# Shaping a nanobody against RecX

An isoleucine, flanked by two aspartates where one helix gives way to a loop, stands out in a largely polar site on the regulatory protein RecX from Desulfuromonadales. That site was the target of a 126-residue nanobody. None of these binders was made or assayed, and every structure and binding effect is a prediction.

Target sequence: MSATSPWNAALALLARRDRSEGELAARLRRKGFTEEEIAATLERCREYGYLDDARFARQRARSLVSNGRAVGGRLRAELKQQGIDEELARQAAEEVENDIDSDQLLAELLERRFPGFSYAEADDRRRRRVIHYFLRRGFSFERILVHCKNADT

Starting nanobody: DVQLVESGGGLVQAGGSLRVSCAASGRTSSIGTMGWFRQAPGKEREFVAAIKLSGGSTYYADSVKGRFTISRDSAKNTVYLQMNSLKPEDTAVYYCAATPGFWKKISVGAEKYDYWGQGTQVTVSS

The predicted pose of the binder on its target:
Amino acid sequence: MSATSPWNAALALLARRDRSEGELAARLRRKGFTEEEIAATLERCREYGYLDDARFARQRARSLVSNGRAVGGRLRAELKQQGIDEELARQAAEEVENDIDSDQLLAELLERRFPGFSYAEADDRRRRRVIHYFLRRGFSFERILVHCKNADT
Amino acid sequence: DVQLVESGGGLVQAGGSLRVSCAASGRTSSIGTMGWFRQAPGKEREFVAAIKLSGGSTYYADSVKGRFTISRDSAKNTVYLQMNSLKPEDTAVYYCAATPGFWKKISVGAEKYDYWGQGTQVTVSS
Repeated sequence: MSATSPWNAALALLARRDRSEGELAARLRRKGFTEEEIAATLERCREYGYLDDARFARQRARSLVSNGRAVGGRLRAELKQQGIDEELARQAAEEVENDIDSDQLLAELLERRFPGFSYAEADDRRRRRVIHYFLRRGFSFERILVHCKNADT
Repeated sequence: DVQLVESGGGLVQAGGSLRVSCAASGRTSSIGTMGWFRQAPGKEREFVAAIKLSGGSTYYADSVKGRFTISRDSAKNTVYLQMNSLKPEDTAVYYCAATPGFWKKISVGAEKYDYWGQGTQVTVSS
């Protein structure tokens, strides 16, 4: 007999941090619970308010943006990778983007990550490294260039 | 990094007034909102008031509206909380907090604030 119920396993996982329903299901599956046990456990978690994918998506989106890890299309992709459906990911990303000044975020990240960077004085290799850093995180090329060139003033 | 240092706490009788200050130092150009939370013994931190450093808009918890005023000295990166008509239930450790300027709205959630001071004790006796 297993000593741990699917309910207690779910509570232990959720006590560590908030999770999407898809992630919790995957972790319970890895622990060997049946699909029927997982479904019943997820429903109970939803009823108690312990699972809420919209809440998870909003909180995760804010964390990703504030830590400078993702914006724009990259942010939506990151949320989907974490088990959030496309519509919720779109809504959460839109909500956080409406609450940020993305130009100010970019300017702050440029100063913190690349202190002393001068676009005018940098060679092409340095310019590309800085630009690519922000491109990978979802910032637009046009806005990156504006901020890189303005950092010299 | 940003450092926040509170001052001005103390003991005051009910009905009295007290002003606490929070001075920001370090990378202060990245700060967009400064505010105050408080924590009474055995309770969670609760929002008190905040001010956006650009534009000066403010937001107050319902429990302090009309009694507390948040203001700033833009030249010194300092925020003040003027507390009038103090009540014993205002007794708490008052924490200064700040969040980056790229957030447009004032948040009342403590989890949204990135920078915190060490707190200053305010005690209101009857």

Numbering runs sequentially along each chain, rather than by an antibody scheme. Target residues are marked as such, and all others are the binder's. Each mutant was built on, and compared with, the best design so far, called the incumbent.

## 1. Pro100 and Asp114

The first mutant had isoleucine in place of Pro100 and valine in place of Asp114, both in the CDR3 loop. The proline had grazed the target's Glu108, and the aspartate had no lasting contact. Predicted affinity stood below the incumbent's, and both swaps were dropped.

Ile100 rested against the target's Glu108, but Phe102 lost that contact, and Val114 found no steady partner. Proline restricts the backbone, so its removal may have loosened the loop.

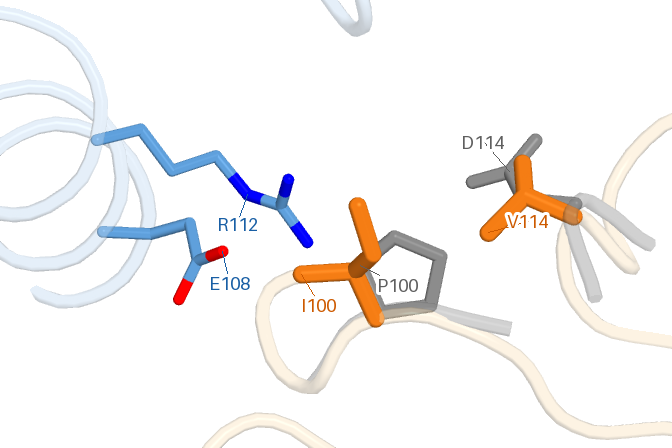
Isoleucine at 100 and valine at 114 are shown with the target's Glu108 and Arg112, with old side chains gray, new ones orange and target residues blue. Here and below, any dashes link polar atoms that lie close in one sampled model; a bond that most other predictions lack is treated as absent in the text.

## 2. Phe102 and Trp103

Tyrosine went in place of Phe102, and arginine in place of Trp103. The phenylalanine had lain against the target's Ser66, Gln104, Leu105 and Glu108, with a backbone hydrogen bond to its Asp101. The tryptophan had covered the target's Arg62, Ser66, Val96, Asp99 and Ile100. This mutant probably bound far worse, by the prediction.

No reliable binding arrangement emerged. Arginine plausibly made a poor substitute for a broad ring, putting positive charge near the target's Arg62.

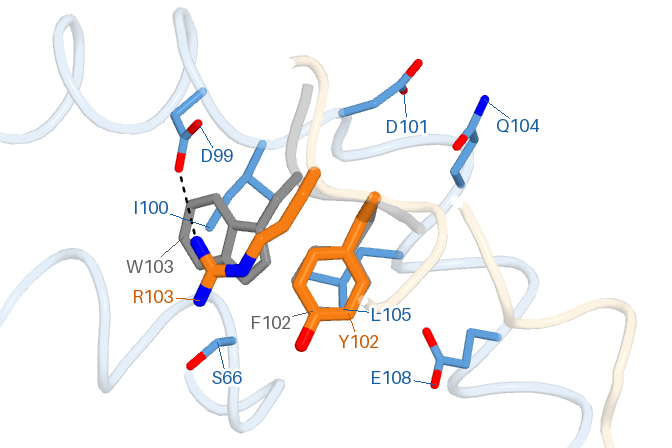
Tyrosine at 102 and arginine at 103 appear with the target's Ser66, Asp99, Ile100 and Leu105.

## 3. Pro100 and Trp103

Next came histidine in place of Pro100, at the edge of the interface, and asparagine in place of Trp103, at its center. The model suggested much lower affinity than before.

The binder could not be placed with confidence. Small, polar asparagine would cover little of the target's Val96 and Ile100, though the lost proline may also have mattered.

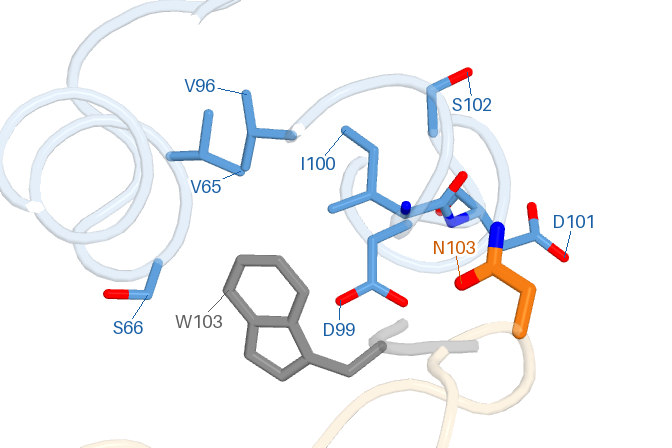
Asparagine at 103, overlaid on the earlier design's pose, is shown with the target's Ser66, Val96 and Ile100.

## 4. Gly101 and Phe102

This mutant carried threonine in place of Gly101, which had brushed the target's Gln104, and tyrosine in place of Phe102. With these swaps, computed affinity fell.

Thr101 still only brushed the target's Gln104. Tyr102 kept the backbone bond and gained the target's Ile100, but both it and Trp103 left the target's Ser66. Lys105 also let go of the target's Asp99. The loop seems to have shifted, perhaps because threonine branches so close to the backbone.

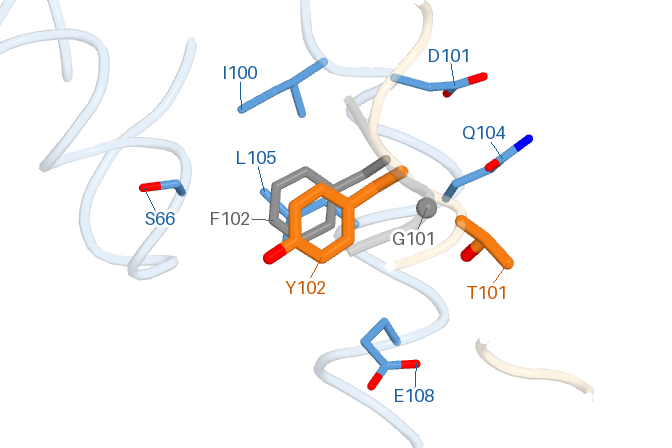
Threonine at 101 and tyrosine at 102 appear with the target's Ser66, Gln104 and Leu105.

## 5. Arg27 and Pro100

Tyrosine went in place of Arg27, a CDR1 residue lying near the like charge of the target's Arg112. Glycine went in place of Pro100, beside the target's Glu108. The pair was expected to weaken binding greatly.

No trustworthy complex formed. Any relief of repulsion may have been outweighed by glycine's flexibility, or the arginine may have been useful near the target's glutamates.

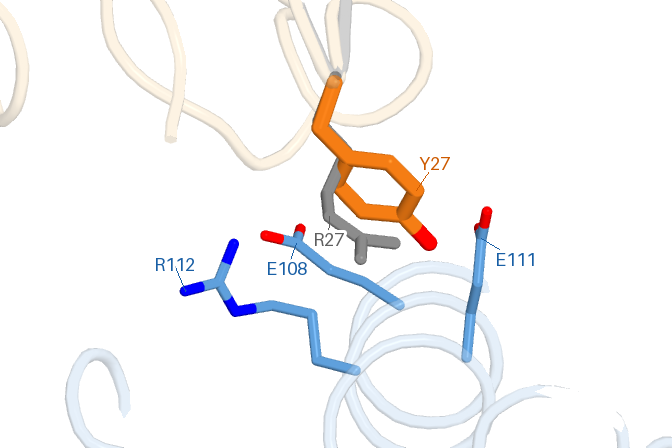
Tyrosine at 27, overlaid on the earlier design's pose, is shown with the target's Glu108, Glu111 and Arg112.

## 6. Pro100 and Trp103

Glutamate in place of Pro100 was paired with tyrosine in place of Trp103, the ring spanning the target's Val96 and Ile100. Placed in the incumbent, they shifted predicted binding very unfavorably.

Again the binder's position was uncertain. Glutamate could have been repelled by the target's Glu108, and tyrosine offers less surface than tryptophan. The starting design remained the incumbent.

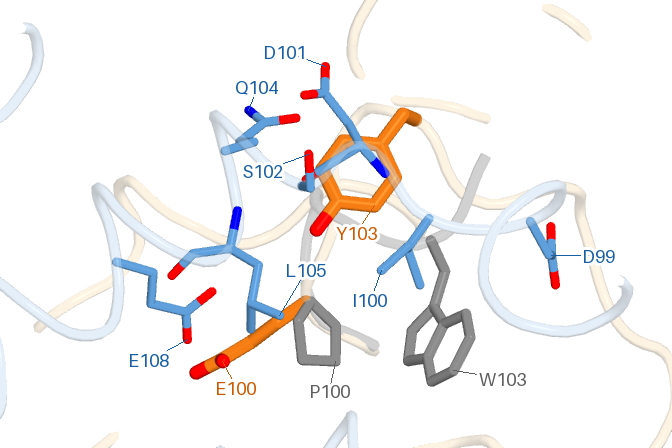
Glutamate at 100 and tyrosine at 103, overlaid on the earlier design's pose, appear with the target's Ile100 and Glu108.

## 7. Ala110 and Asp114

This mutant had proline in place of Ala110 and valine in place of Asp114. Neither old CDR3 residue had touched the target consistently. Predicted affinity stood above the incumbent's, and both swaps were carried forward.

Pro110 stayed out of contact, while Val114 settled on the target's Ser66. Gly101 gained a backbone hydrogen bond to the target's Gln104, and Phe102 traded the target's Glu108 for its Val65 and Ile100. Lys112 no longer crowded the like charge of the target's Arg62. Proline may have braced the loop so that the valine, unengaged in mutant 1, could reach the surface.

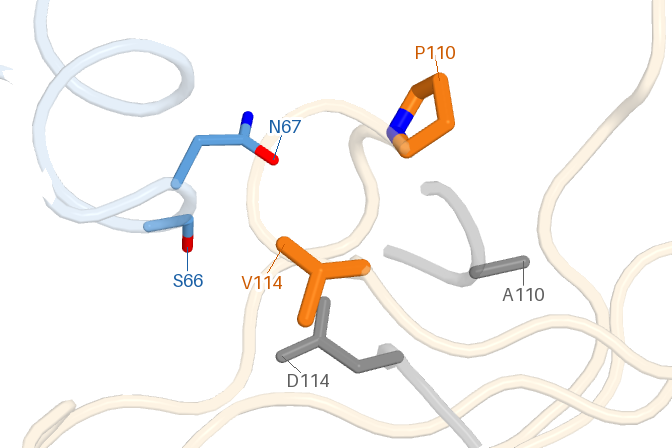
Proline at 110 and valine at 114 are shown with the target's Ser66 and Asn67.

## 8. Ser30 and Phe102

Proline went in place of Ser30, in CDR1, which had skimmed the target's Glu108. Isoleucine went in place of Phe102, now lying against the target's Val65, Ser66, Ile100, Gln104 and Leu105. In the model, this mutant probably bound far worse.

There was no dependable complex to inspect. Isoleucine is hydrophobic but lacks a flat ring, so shape may have counted, and proline could also have distorted CDR1.

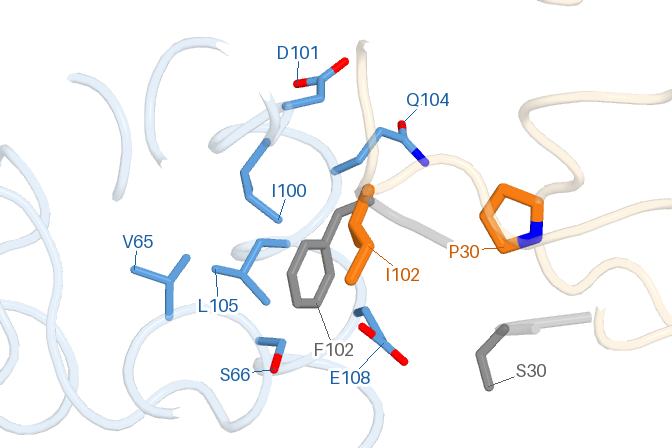
Proline at 30 and isoleucine at 102 appear with the target's Val65, Leu105 and Glu108.

## 9. Phe102 and Lys104

Tyrosine was put in place of both Phe102 and Lys104. The lysine had rested on the target's Asp99 and Ile100, bonding backbone to backbone with the aspartate. The model left affinity about where it was, and the incumbent stayed.

Tyr102 kept the old ring's contacts and added hydrogen bonds to the backbone of the target's Val65 and Ser66. Tyr104 preserved its backbone bond and reached the target's Asp101, while Asp1 formed a salt bridge with the target's Arg112. The extra contacts do not explain the tie, but the lysine's charge appeared dispensable here.

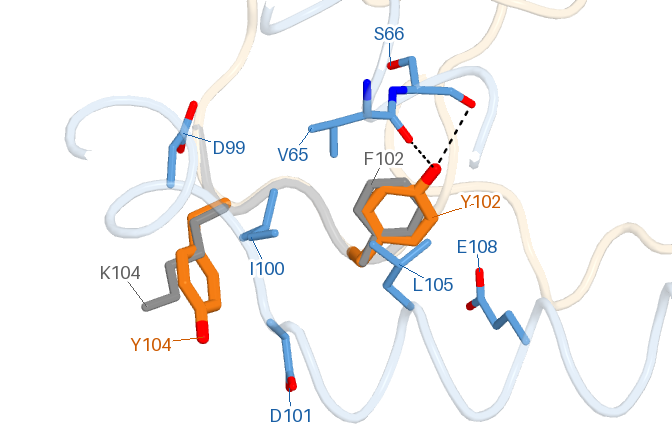
Tyrosines at 102 and 104 are shown with the target's Val65, Ser66, Asp99 and Asp101.

## 10. Phe102 and Glu111

Threonine in place of Phe102 came with histidine in place of Glu111. The glutamate had lain along the target's Gln59, Arg62 and Ser63, forming a salt bridge with the arginine. With these swaps, computed affinity fell steeply.

The prediction settled on no convincing arrangement. Losing either the ring or the charge pair could have been responsible.

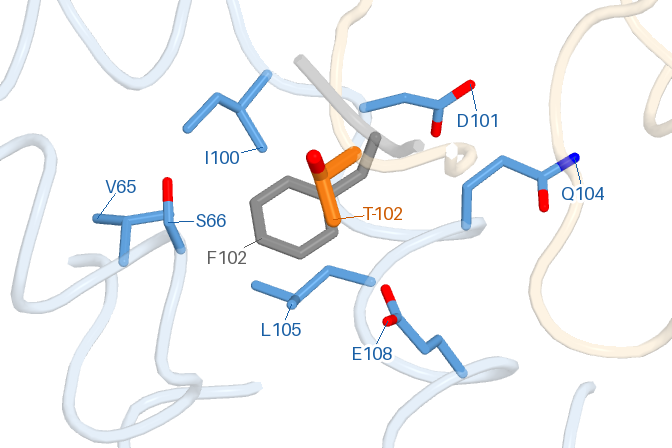
Threonine at 102 appears with the target's Val65, Ile100 and Leu105.

## 11. Phe102 and Val114

Histidine went in place of Phe102, and asparagine in place of Val114. Both old side chains had leaned on the target's Ser66. These swaps were expected to weaken binding severely.

His102 hydrogen-bonded to the target's Ser66 and Glu108 but abandoned its Val65 and Ile100. Asn114 made no steady contact, Trp103 lost the target's Val65 and Ser66, and Lys112 again neared the target's Arg62. New polar bonds apparently could not repay the lost nonpolar packing.

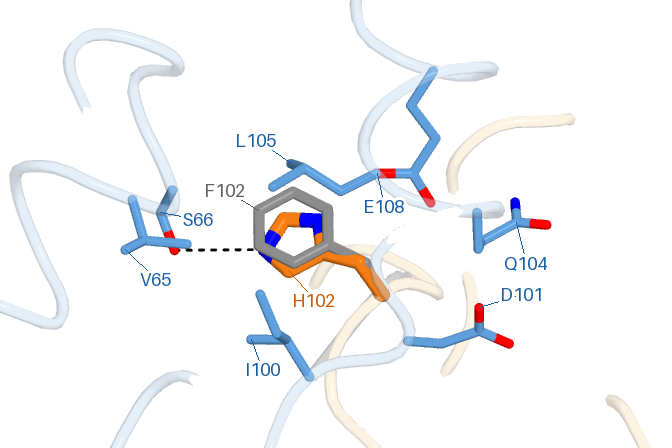
Histidine at 102 is shown with the target's Val65, Ser66, Ile100 and Glu108.

## 12. Gly101 and Val108

This mutant had asparagine in place of Gly101, whose backbone had bonded to the target's Gln104, and proline in place of Val108, which had no lasting contact. Together they shifted predicted binding favorably, and the mutant became the incumbent.

Asn101 lay against the target's Gln104, replacing the hydrogen bond with packing, and Pro108 remained clear of the target. So small a change in contacts explains little. Either swap may have stiffened CDR3 in a useful shape.

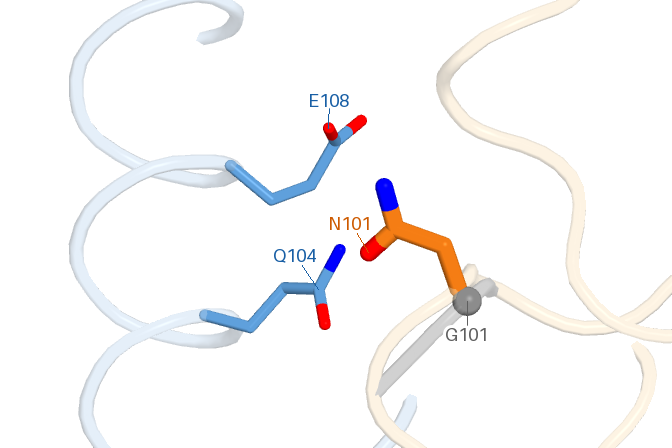
Asparagine at 101 appears with the target's Gln104 and Glu108.

## 13. Glu111 and Val114

Proline went in place of Glu111, the salt-bridge partner of the target's Arg62, and tryptophan in place of Val114, on the target's Ser66. Predicted affinity stood far below the incumbent's.

Both newcomers hydrogen-bonded with the target's Ser66, and Trp114 spread over its Glu108, Leu109 and Arg112. However, the salt bridge vanished, Phe102 left the target's Val65 and Ser66, and Ser30 lost a hydrogen bond to its Glu108. The bulky ring may have pried the loop away just as a charged anchor was removed.

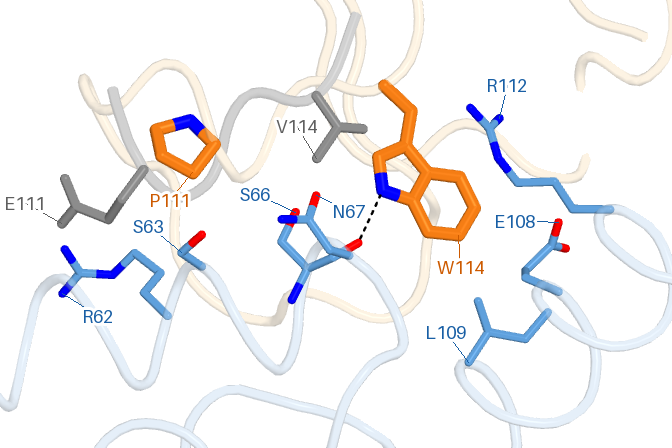
Proline at 111 and tryptophan at 114 are shown with the target's Arg62, Ser66, Leu109 and Arg112.

## 14. Asn101 and Val114

Isoleucine in place of Asn101 accompanied glycine in place of Val114. The old residues had touched the target's Gln104 and Ser66, respectively. By the prediction, this mutant probably bound much worse.

Ile101 lay against the target's Glu108 instead, Gly114 held no contact, and Trp103 slipped off the target's Ser66. Like threonine earlier, isoleucine may have been too branched for position 101, while glycine removed the valine's support.

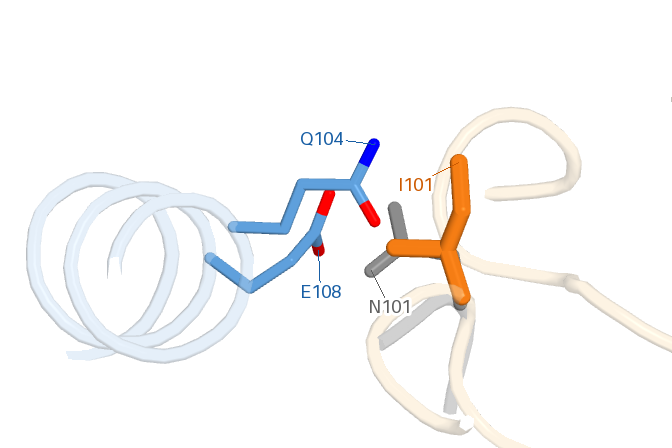
Isoleucine at 101 appears with the target's Gln104 and Glu108.

## 15. Phe102 and Val114

Isoleucine went in place of Phe102, whose contacts stretched from the target's Val65 to its Glu108. Aspartate went in place of Val114, on the target's Ser66. The model suggested far lower affinity than before.

The binder had no credible placement. The starting design had docked with Asp114, so suspicion fell mainly on the missing ring.

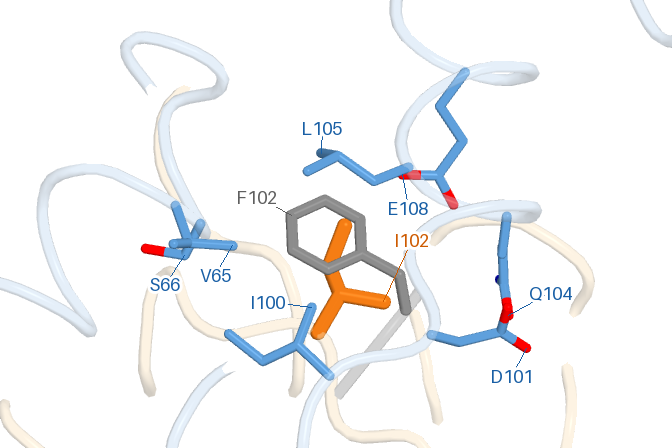
Isoleucine at 102 is shown with the target's Val65, Ser66, Ile100 and Leu105.

## What the target wanted

The best design was mutant 12, carrying Asn101, Pro108, Pro110 and Val114. It was predicted to bind far better than the starting nanobody, with a confidently modelled interface.

Final nanobody: DVQLVESGGGLVQAGGSLRVSCAASGRTSSIGTMGWFRQAPGKEREFVAAIKLSGGSTYYADSVKGRFTISRDSAKNTVYLQMNSLKPEDTAVYYCAATPNFWKKISPGPEKYVYWGQGTQVTVSS

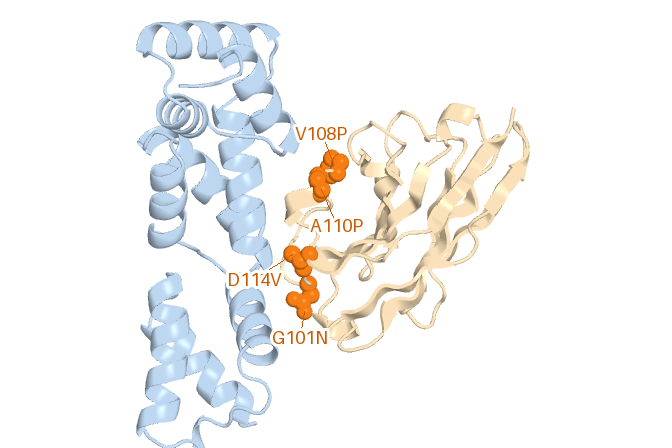
The whole final complex is shown with the target pale blue, the binder pale orange and side chains that differ from the start as orange spheres.

Because swaps came in pairs, individual preferences remained inferences. The predictions favored an aromatic core: phenylalanine at 102, or sometimes tyrosine, against the target's Val65, Ile100 and Leu105, and tryptophan at 103 over its Arg62, Val96 and Ile100. Backbone hydrogen bonds from positions 102, 104 and 105 tied this stretch to the target's Asp99 and Asp101.

Around that core, they favored glutamate at 111 for the target's Arg62, compact valine at 114 on its Ser66, and asparagine at 101 against its Gln104. Prolines at 100, 108 and 110 plausibly held CDR3 in shape. At the rim of the final model, Arg27 and Ser30 engaged the target's Glu108, and Lys112 paired with its Asp99.

The predictions argued against replacing Pro100, Trp103 or Glu111, against nonaromatic residues or histidine at 102, and against threonine or isoleucine at 101. At 114, they disfavored trading valine for anything polar, very small or bulky.